The target is the N-terminal MTTase domain of tRNA-2-methylthio-N(6)-dimethylallyladenosine synthase from Chloroflexus aurantiacus. The site runs along a helix, acidic at one end and rich in arginine at the other, whose middle forms a hydrophobic patch with a neighboring segment.

Target sequence: RRYYVWTVGCQMNISDSERLEAALQGVGYSPATRPEDASFIVLNSCSVRASAEERILGKLGELVRVKRQHPDTRIVLWGCMVGPNNRSIFADQLPMVDHFVSPSAVDEVVALAPNPIY

Starting minibinder, 92 residues: GPLTAMERRFLRFVARFIRRRAPEGHMGIAFPMIDMHMHYEPEELAEALSREELEDLYRIAREYAEEFLRDLSPEDQRRLLEFVEGVRRVAQ

Co-folded model of the target and the binder:
């Protein structure tokens, strides 16, 4: 059980990613250095910056191929890029993403990880 | 092997995204183009995109390179130029 966390944004997103990684390790996940080695992938991004969308789309091009090779790998798009009014648009256009999560407590994201160990 | 339905939908979405952003001259459209190059062969793009979409993608990529190539790292300059040539070949 390995995770891969990729972060685009400001210092707040970096801090959120660090807390997420610590929480994932606390439930038995280890970091992966490559997305193809992870079963749980989280993209932490902020939609208030146009460049974040472009970088996320670039990364998703890699991840769609990871999902082709490992269909059970779970991909989460987390952060302020995900808003209440754009979730359905993203779901239609980004089918490789399994969960779209608005800014929230790290625990909500951890709960999406498969097979946690307490 | 052939593209999955998910890959085809993704490539078409990114091509539309690039087309929409190109008039703005936004530096960021280089990233989707370079990532397409890094993960997909030109023949795969031709499998997913219509001829019109490929022609537009070629024009956008060429014009972007003509104006902004020097703003990229040396590695990304090479990647973008390879992308332009690959798309040119399959759009013709």
């Amino acid at each position: 059980r390995r995770y891969y966390v990729w972060t685009v944004g400001c210092q707040m997103n970096i801090s959120d990613s660090e807390r997420l990684e610590a929480a994932l390790q606390g439930v038995g996940y280890s970091p992966a250095t490559r997305p193809e080695d992870a079963s749980f992938i989280v993209l932490n991004s902020c939609s208030v910056r146009a460049s974040a969308e472009e970088r996320i789309l670039g990364k998703l091009g890699e991840l769609v191929r990871v999902k082709r090779q490992h269909p059970d790998t779970r991909i989460v798009l987390w952060g302020c890029m995900v808003g209440p009014n754009n979730r359905s648009i993203f779901a239609d256009q980004l089918p490789m993403v399994d969960h779209f999560v608005s800014p929230s407590a790290v625990d909500e994201v951890v709960a999406l990880a498969p097979n946690p160990i307490y | 092997g052939p593209l999955t339905a998910m890959e085809r939908r993704f490539l078409r979405f990114v091509a539309r995204f690039i087309r929409r952003r190109a008039p703005e001259g936004h530096m960021g459209i280089a990233f989707p183009m370079i990532d397409m190059h890094m993960h997909y062969e030109p023949e795969e793009l031709a499998e997913a995109l219509s001829r019109e979409e490929l022609e537009d993608l070629y024009r956008i990529a060429r014009e972007y390179a003509e104006e902004f190539l020097r703003d990229l790292s040396p590695e990304d300059q090479r990647r973008l130029l390879e992308f332009v040539e690959g798309v040119r070949r399959v759009a013709q």

Nothing here is measured: each effect on binding is judged from a computed structure of the complex and an assessment of its interface.

The first variant puts tyrosine in place of Phe10, which sits on the binder's first helix against the target's Leu60, Gly61 and Met96. Predicted affinity is essentially unchanged. The ring keeps those neighbors and adds Val64, but the hydroxyl finds no hydrogen-bond partner on the target. The starting design remains the parent sequence, the best so far and the base for the next swap.

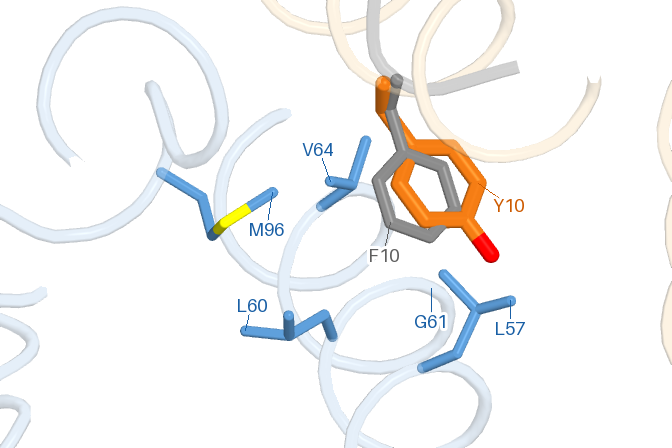
Tyrosine in place of Phe10 near target Leu60, Gly61 and Met96, with the old side chain gray, the new one orange and target residues blue. Only one of the repeated predictions is pictured each time, with dashes for its possible hydrogen bonds; a bond that most other predictions lack is treated as absent in the text.

One turn along, tryptophan goes in place of Phe13, which rests on the target's Leu57, Gln93 and Leu94. The calculation disfavors it. No reliable binding arrangement emerges, possibly because the double ring is too bulky for this patch, and Phe13 stays.

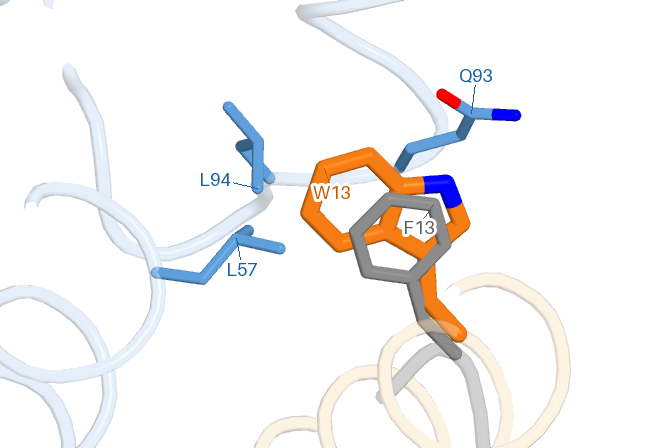
Tryptophan in place of Phe13, with target Leu57, Gln93 and Leu94.

Further down that helix, tyrosine in place of Phe17 alters a ring lying against the target's Glu54 and Leu57. This variant is expected to be a stronger binder and becomes the parent sequence. Tyr17 keeps both contacts, reaches target Glu53 and hydrogen bonds to the backbone of Ala50. A ring with a polar tip probably suits this border between hydrophobic and acidic surface.

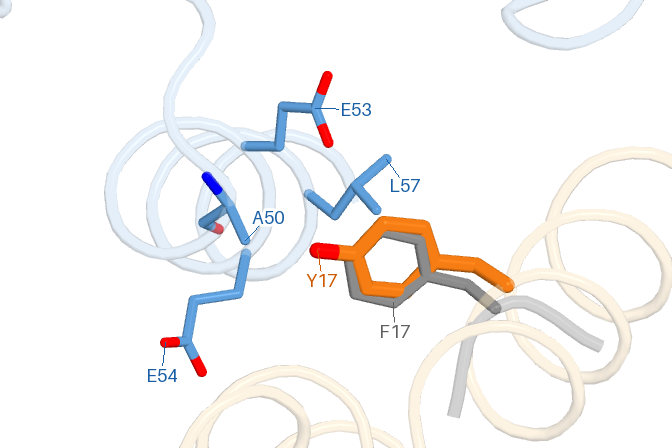
Tyrosine in place of Phe17, with target Ala50, Glu53, Glu54 and Leu57.

Tyrosine in place of Phe10 is tried again in this background, where the phenylalanine touches target Leu57, Leu60, Gly61, Val64, Leu94 and Met96. Predicted affinity rises, and the swap is carried forward. Tyr10 keeps Leu60, Gly61 and Met96 and now hydrogen bonds to the Leu57 backbone. That bond may outweigh the reduced packing and the lost polar links from binder Asp35 and His39 to target Arg65. The same swap can fare differently once its surroundings change.

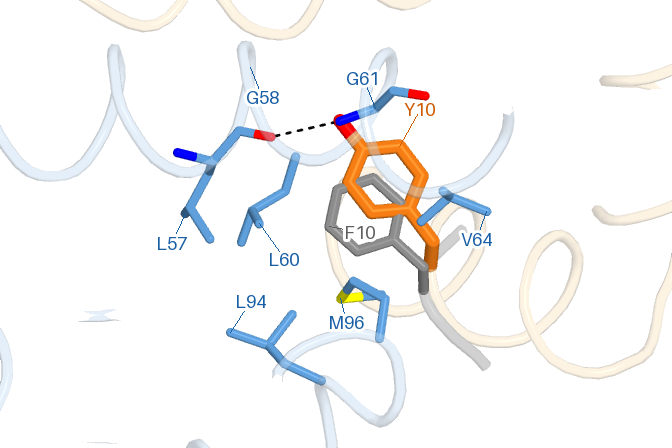
Tyrosine in place of Phe10, with target Leu57, Leu60, Gly61 and Met96.

On the binder's second helix, asparagine goes in place of Phe31, which has no consistent target contact in the parent sequence. The swap is computed to be unfavorable, although Asn31 touches target Glu54. The contacts don't explain this; perhaps the ring supports the binder's own fold.

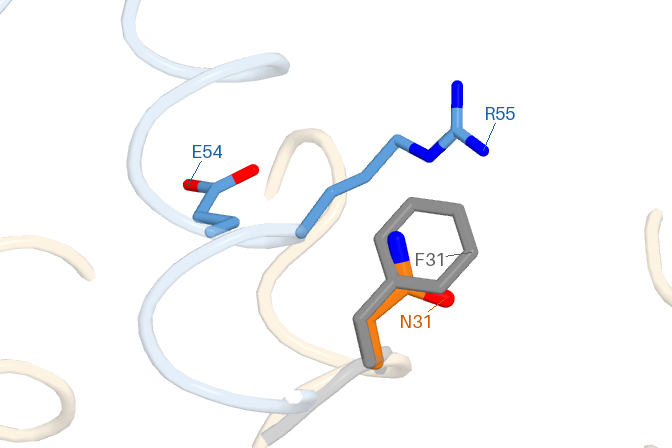
Asparagine in place of Phe31, with target Glu54 and Arg55.

Tyrosine in place of Glu7 changes a first-helix residue that touches target Val64 and forms a salt bridge with Arg68. Predicted affinity falls sharply, and the complex cannot be modelled with confidence. Losing a negative charge beside the target's arginines is the likely cause.

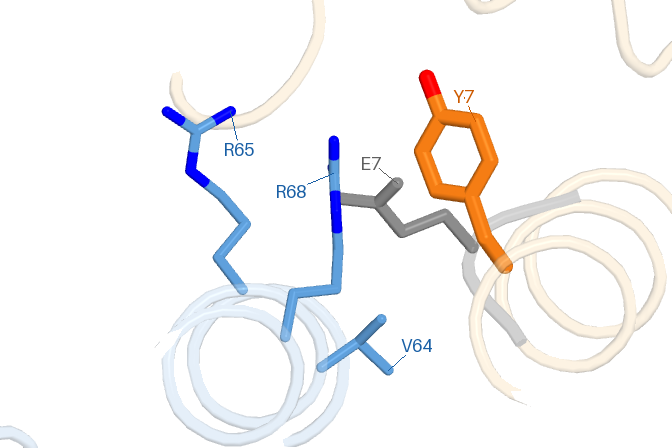
Tyrosine in place of Glu7, with target Val64, Arg65 and Arg68.

At the other end of that helix, tyrosine goes in place of Arg21, which only grazes target Ala50 and Glu54. The result is expected to be a much weaker binder. Tyr21 just brushes target Glu53, and although some contacts form elsewhere, binder Arg9 loses its bond to target Asp92 and binder Tyr40 leaves target Arg65. A positive charge may matter near these glutamates even without close contact.

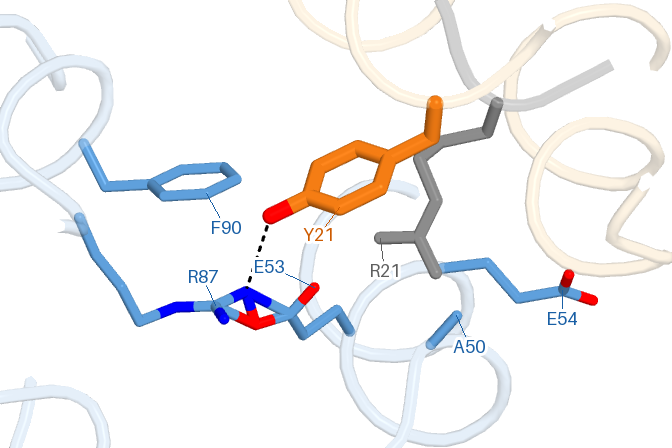
Tyrosine in place of Arg21, with target Ala50, Glu53 and Glu54.

Aspartate in place of Phe31 returns to the second-helix ring with no regular target partner. This is disfavored by the calculation. Asp31 makes a backbone hydrogen bond to target Glu54 but brings like charges together. Repulsion may contribute, though neutral asparagine also lost ground, which points to removal of the ring as the shared cost.

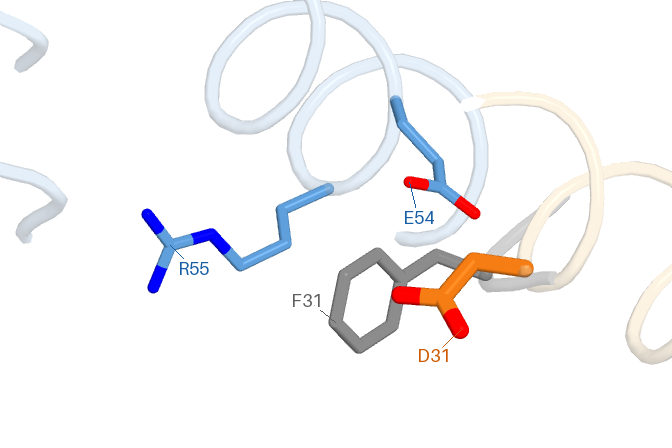
Aspartate in place of Phe31, with target Glu54 and Arg55.

In the loop after the second helix, leucine goes in place of Tyr40, which leans on target Arg65. The swap is computed to be strongly unfavorable and yields no dependable docking. A flat ring plausibly lies along arginine in a way that branched leucine cannot.

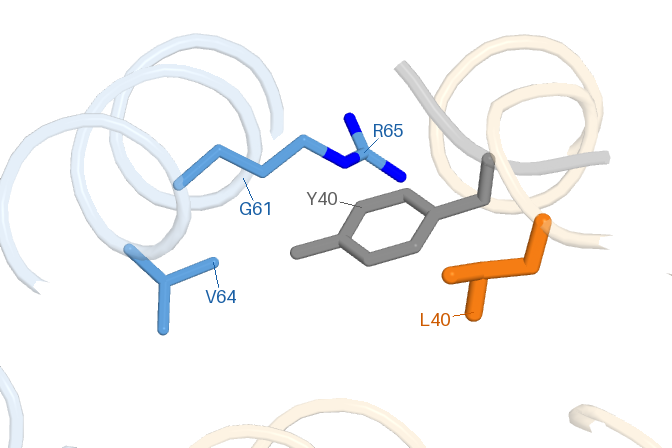
Leucine in place of Tyr40, with target Gly61, Val64 and Arg65.

Alanine in place of Leu3 shortens a residue in the binder's N-terminal loop that makes no lasting target contact. Predicted affinity falls. Ala3 skims target Arg68, binder Phe13 gains target Ile89, and binder Arg9 loses its bond to the target's Asp92 backbone. The effect seems indirect, perhaps a shift in how the first helix sits.

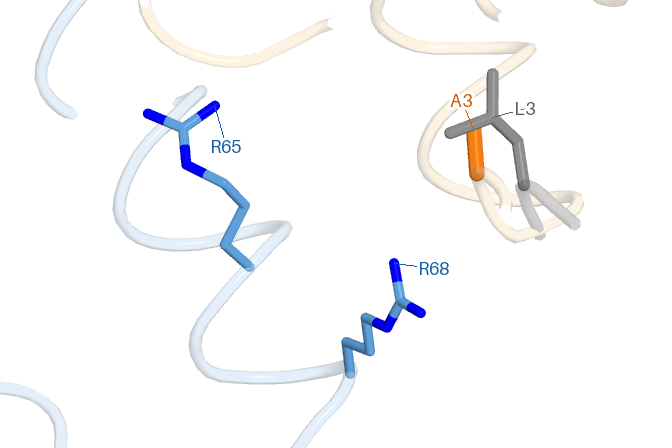
Alanine in place of Leu3, with target Arg65 and Arg68.

Leucine in place of Pro32 changes a second-helix residue in faint contact with target Glu54 and Gly58. Predicted affinity rises substantially, making this the new parent sequence. Leu32 settles against target Glu54 and Leu57. Binder Tyr17 gains a hydrogen bond to Glu54, and the backbone of binder Gly28 gains one to target Ser51. Leucine probably fills space that proline left open, and it restores a backbone NH that may steady the helix.

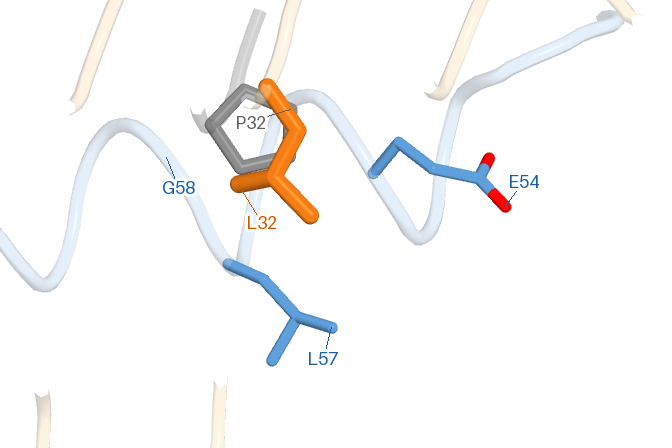
Leucine in place of Pro32, with target Glu54, Leu57 and Gly58.

Next is histidine in place of Tyr10, which by now bonds to the backbone of target Leu57 and Gly61 and nestles among Leu60, Val64 and Met96. The variant is expected to be a weaker binder. His10 keeps the hydrogen bonds but loses Val64 and Met96, suggesting that this position needs hydrophobic bulk as well as a polar group.

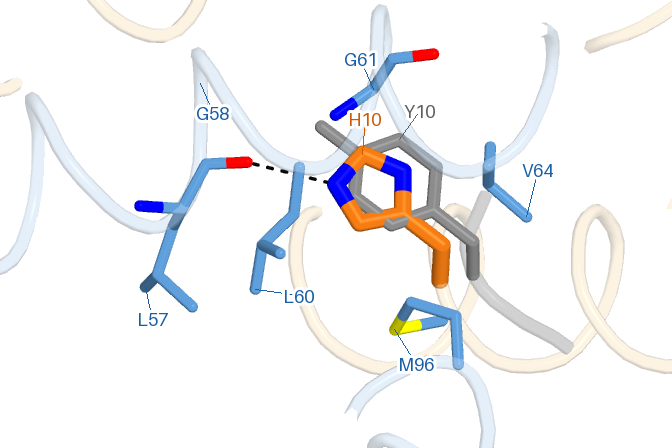
Histidine in place of Tyr10, with target Leu57, Gly61, Val64 and Met96.

In the loop between the first two helices, glutamate goes in place of His26, which touches and hydrogen bonds to target Glu54. The calculation shows no real preference, so the parent sequence stands. Glu26 has no stable target partner, while binder Ile29 picks up contact with Glu54, possibly compensating.

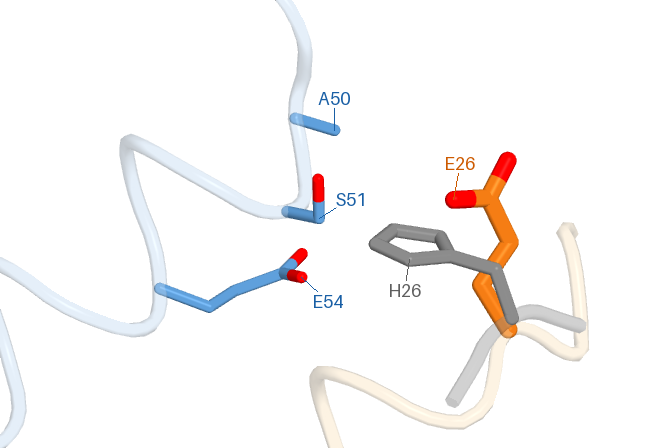
Glutamate in place of His26, with target Ala50, Ser51 and Glu54.

Glutamine in place of Tyr40 alters a loop residue that now lies against target Gly61 and Arg65 and bonds to the Gly61 backbone. The calculation heavily disfavors it and gives no trustworthy placement of the binder. Since neither leucine nor polar glutamine substitutes, the ring, its hydroxyl or both appear important.

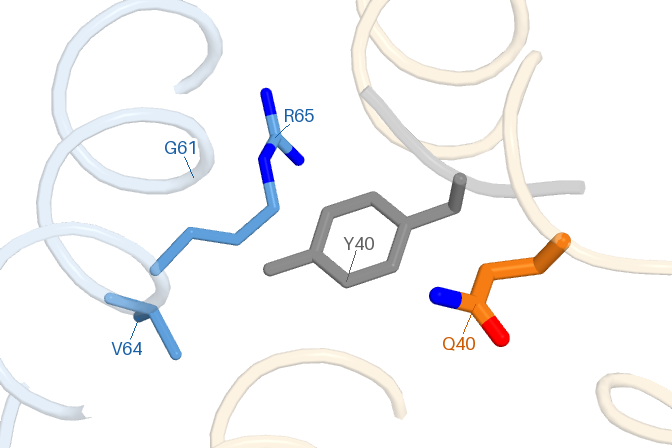
Glutamine in place of Tyr40, with target Gly61, Val64 and Arg65.

Asparagine in place of His26 revisits the loop residue bonded to target Glu54. Predicted affinity holds about level, and histidine stays. Asn26 bonds to both Ser51 and Glu54 of the target. Together with the glutamate result, this suggests that hydrogen bonds here add little, perhaps because water competes for them.

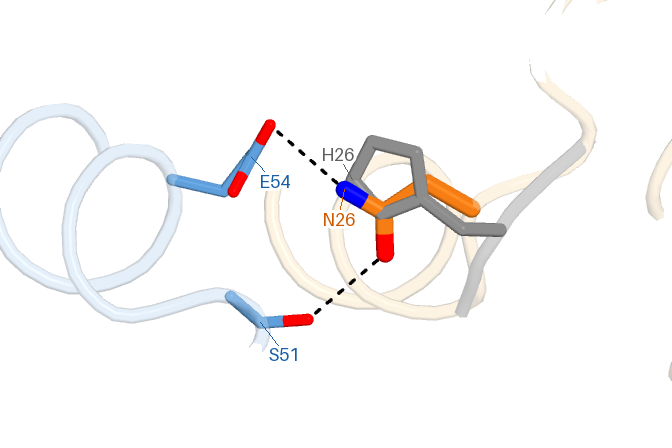
Asparagine in place of His26, with target Ser51 and Glu54.

Early in the second helix, alanine goes in place of Gly28, whose backbone bonds to target Ser51. The swap is computed to be roughly neutral and is not kept. Ala28 exchanges that bond for packing against target Ser51 and Glu54, apparently an even trade.

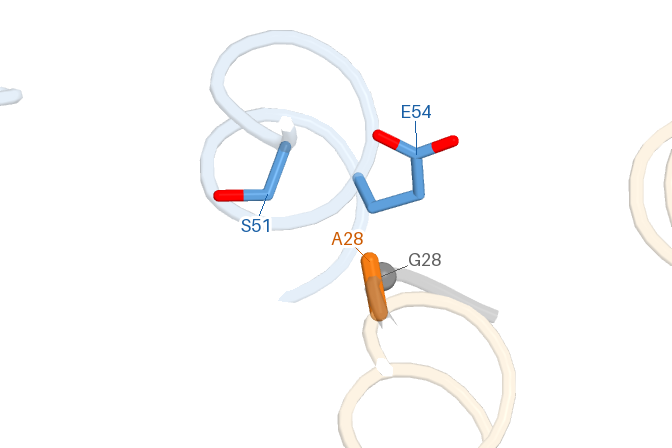
Alanine in place of Gly28, with target Ser51 and Glu54.

Phenylalanine in place of Glu7 changes a side chain that now pairs with both Arg65 and Arg68 of the target and touches Val64. Predicted affinity falls. The ring contacts all three but cannot form salt bridges, and binder Pro2 and Arg21 lose their links to target Arg68 and Glu54, respectively. As with tyrosine, aromatic surface seems a poor substitute for charge.

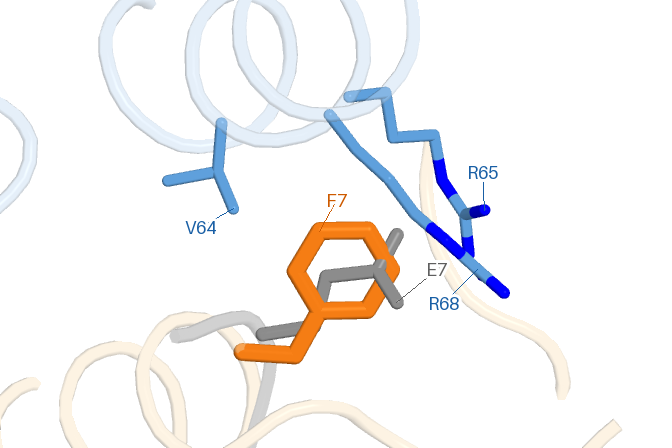
Phenylalanine in place of Glu7, with target Val64, Arg65 and Arg68.

One residue earlier, tyrosine goes in place of Met6, which covers Pro95 and Met96 in a target loop. Binding is expected to be about the same, so methionine remains. Tyr6 keeps both contacts and reaches target Lys67, while binder Tyr10 loses Met96, which may cancel any gain.

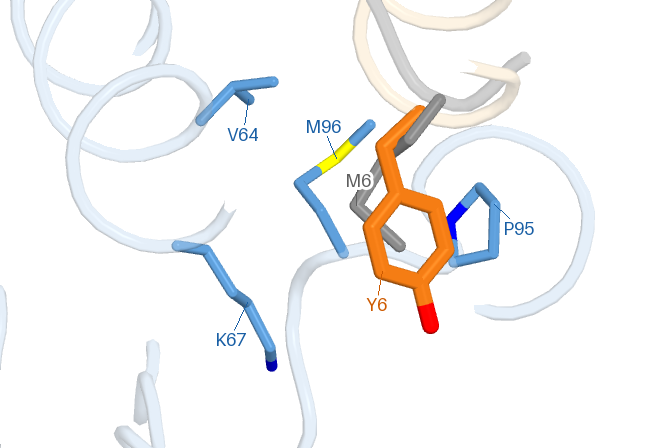
Tyrosine in place of Met6, with target Lys67, Pro95 and Met96.

The best design overall carries tyrosine in place of Phe10, tyrosine in place of Phe17 and leucine in place of Pro32. Its interface is modelled with confidence, and it is expected to be a much stronger binder than the start.

Final sequence: GPLTAMERRYLRFVARYIRRRAPEGHMGIAFLMIDMHMHYEPEELAEALSREELEDLYRIAREYAEEFLRDLSPEDQRRLLEFVEGVRRVAQ

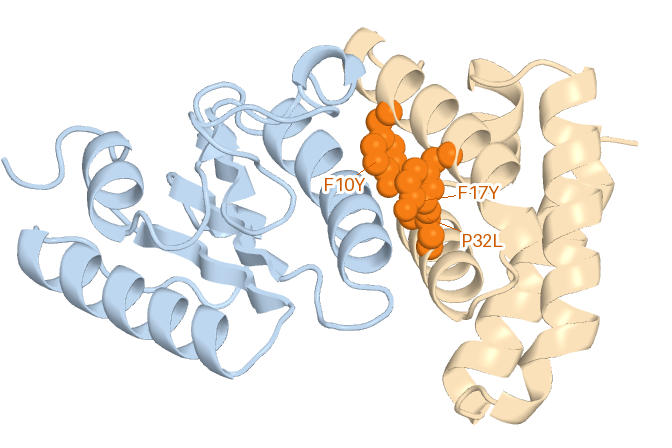
The final complex, with the target pale blue, the binder pale orange and side chains that differ from the start as orange spheres.

Against this target, the predictions favor a hydrophobic center made of binder Tyr10, Phe13, Tyr17 and Leu32, gathered around the target's Leu57. Tyrosine suits positions 10 and 17 when it can both pack and hydrogen bond. Complementary charges flank this center: binder Glu7 faces target Arg65 and Arg68, and binder Arg21 faces target Glu53 and Glu54. Binder position 40 does best with tyrosine, lying against target Gly61 and Arg65.

The calculations argue against aromatic rings at the charged binder positions 7 and 21, a larger ring at 13, a smaller one at 10, and removal of the ring at 40. They also favor keeping binder Leu3 and Phe31, despite their lack of steady target contact. Positions 6, 26 and 28 tolerate the swaps tried, with no predicted gain.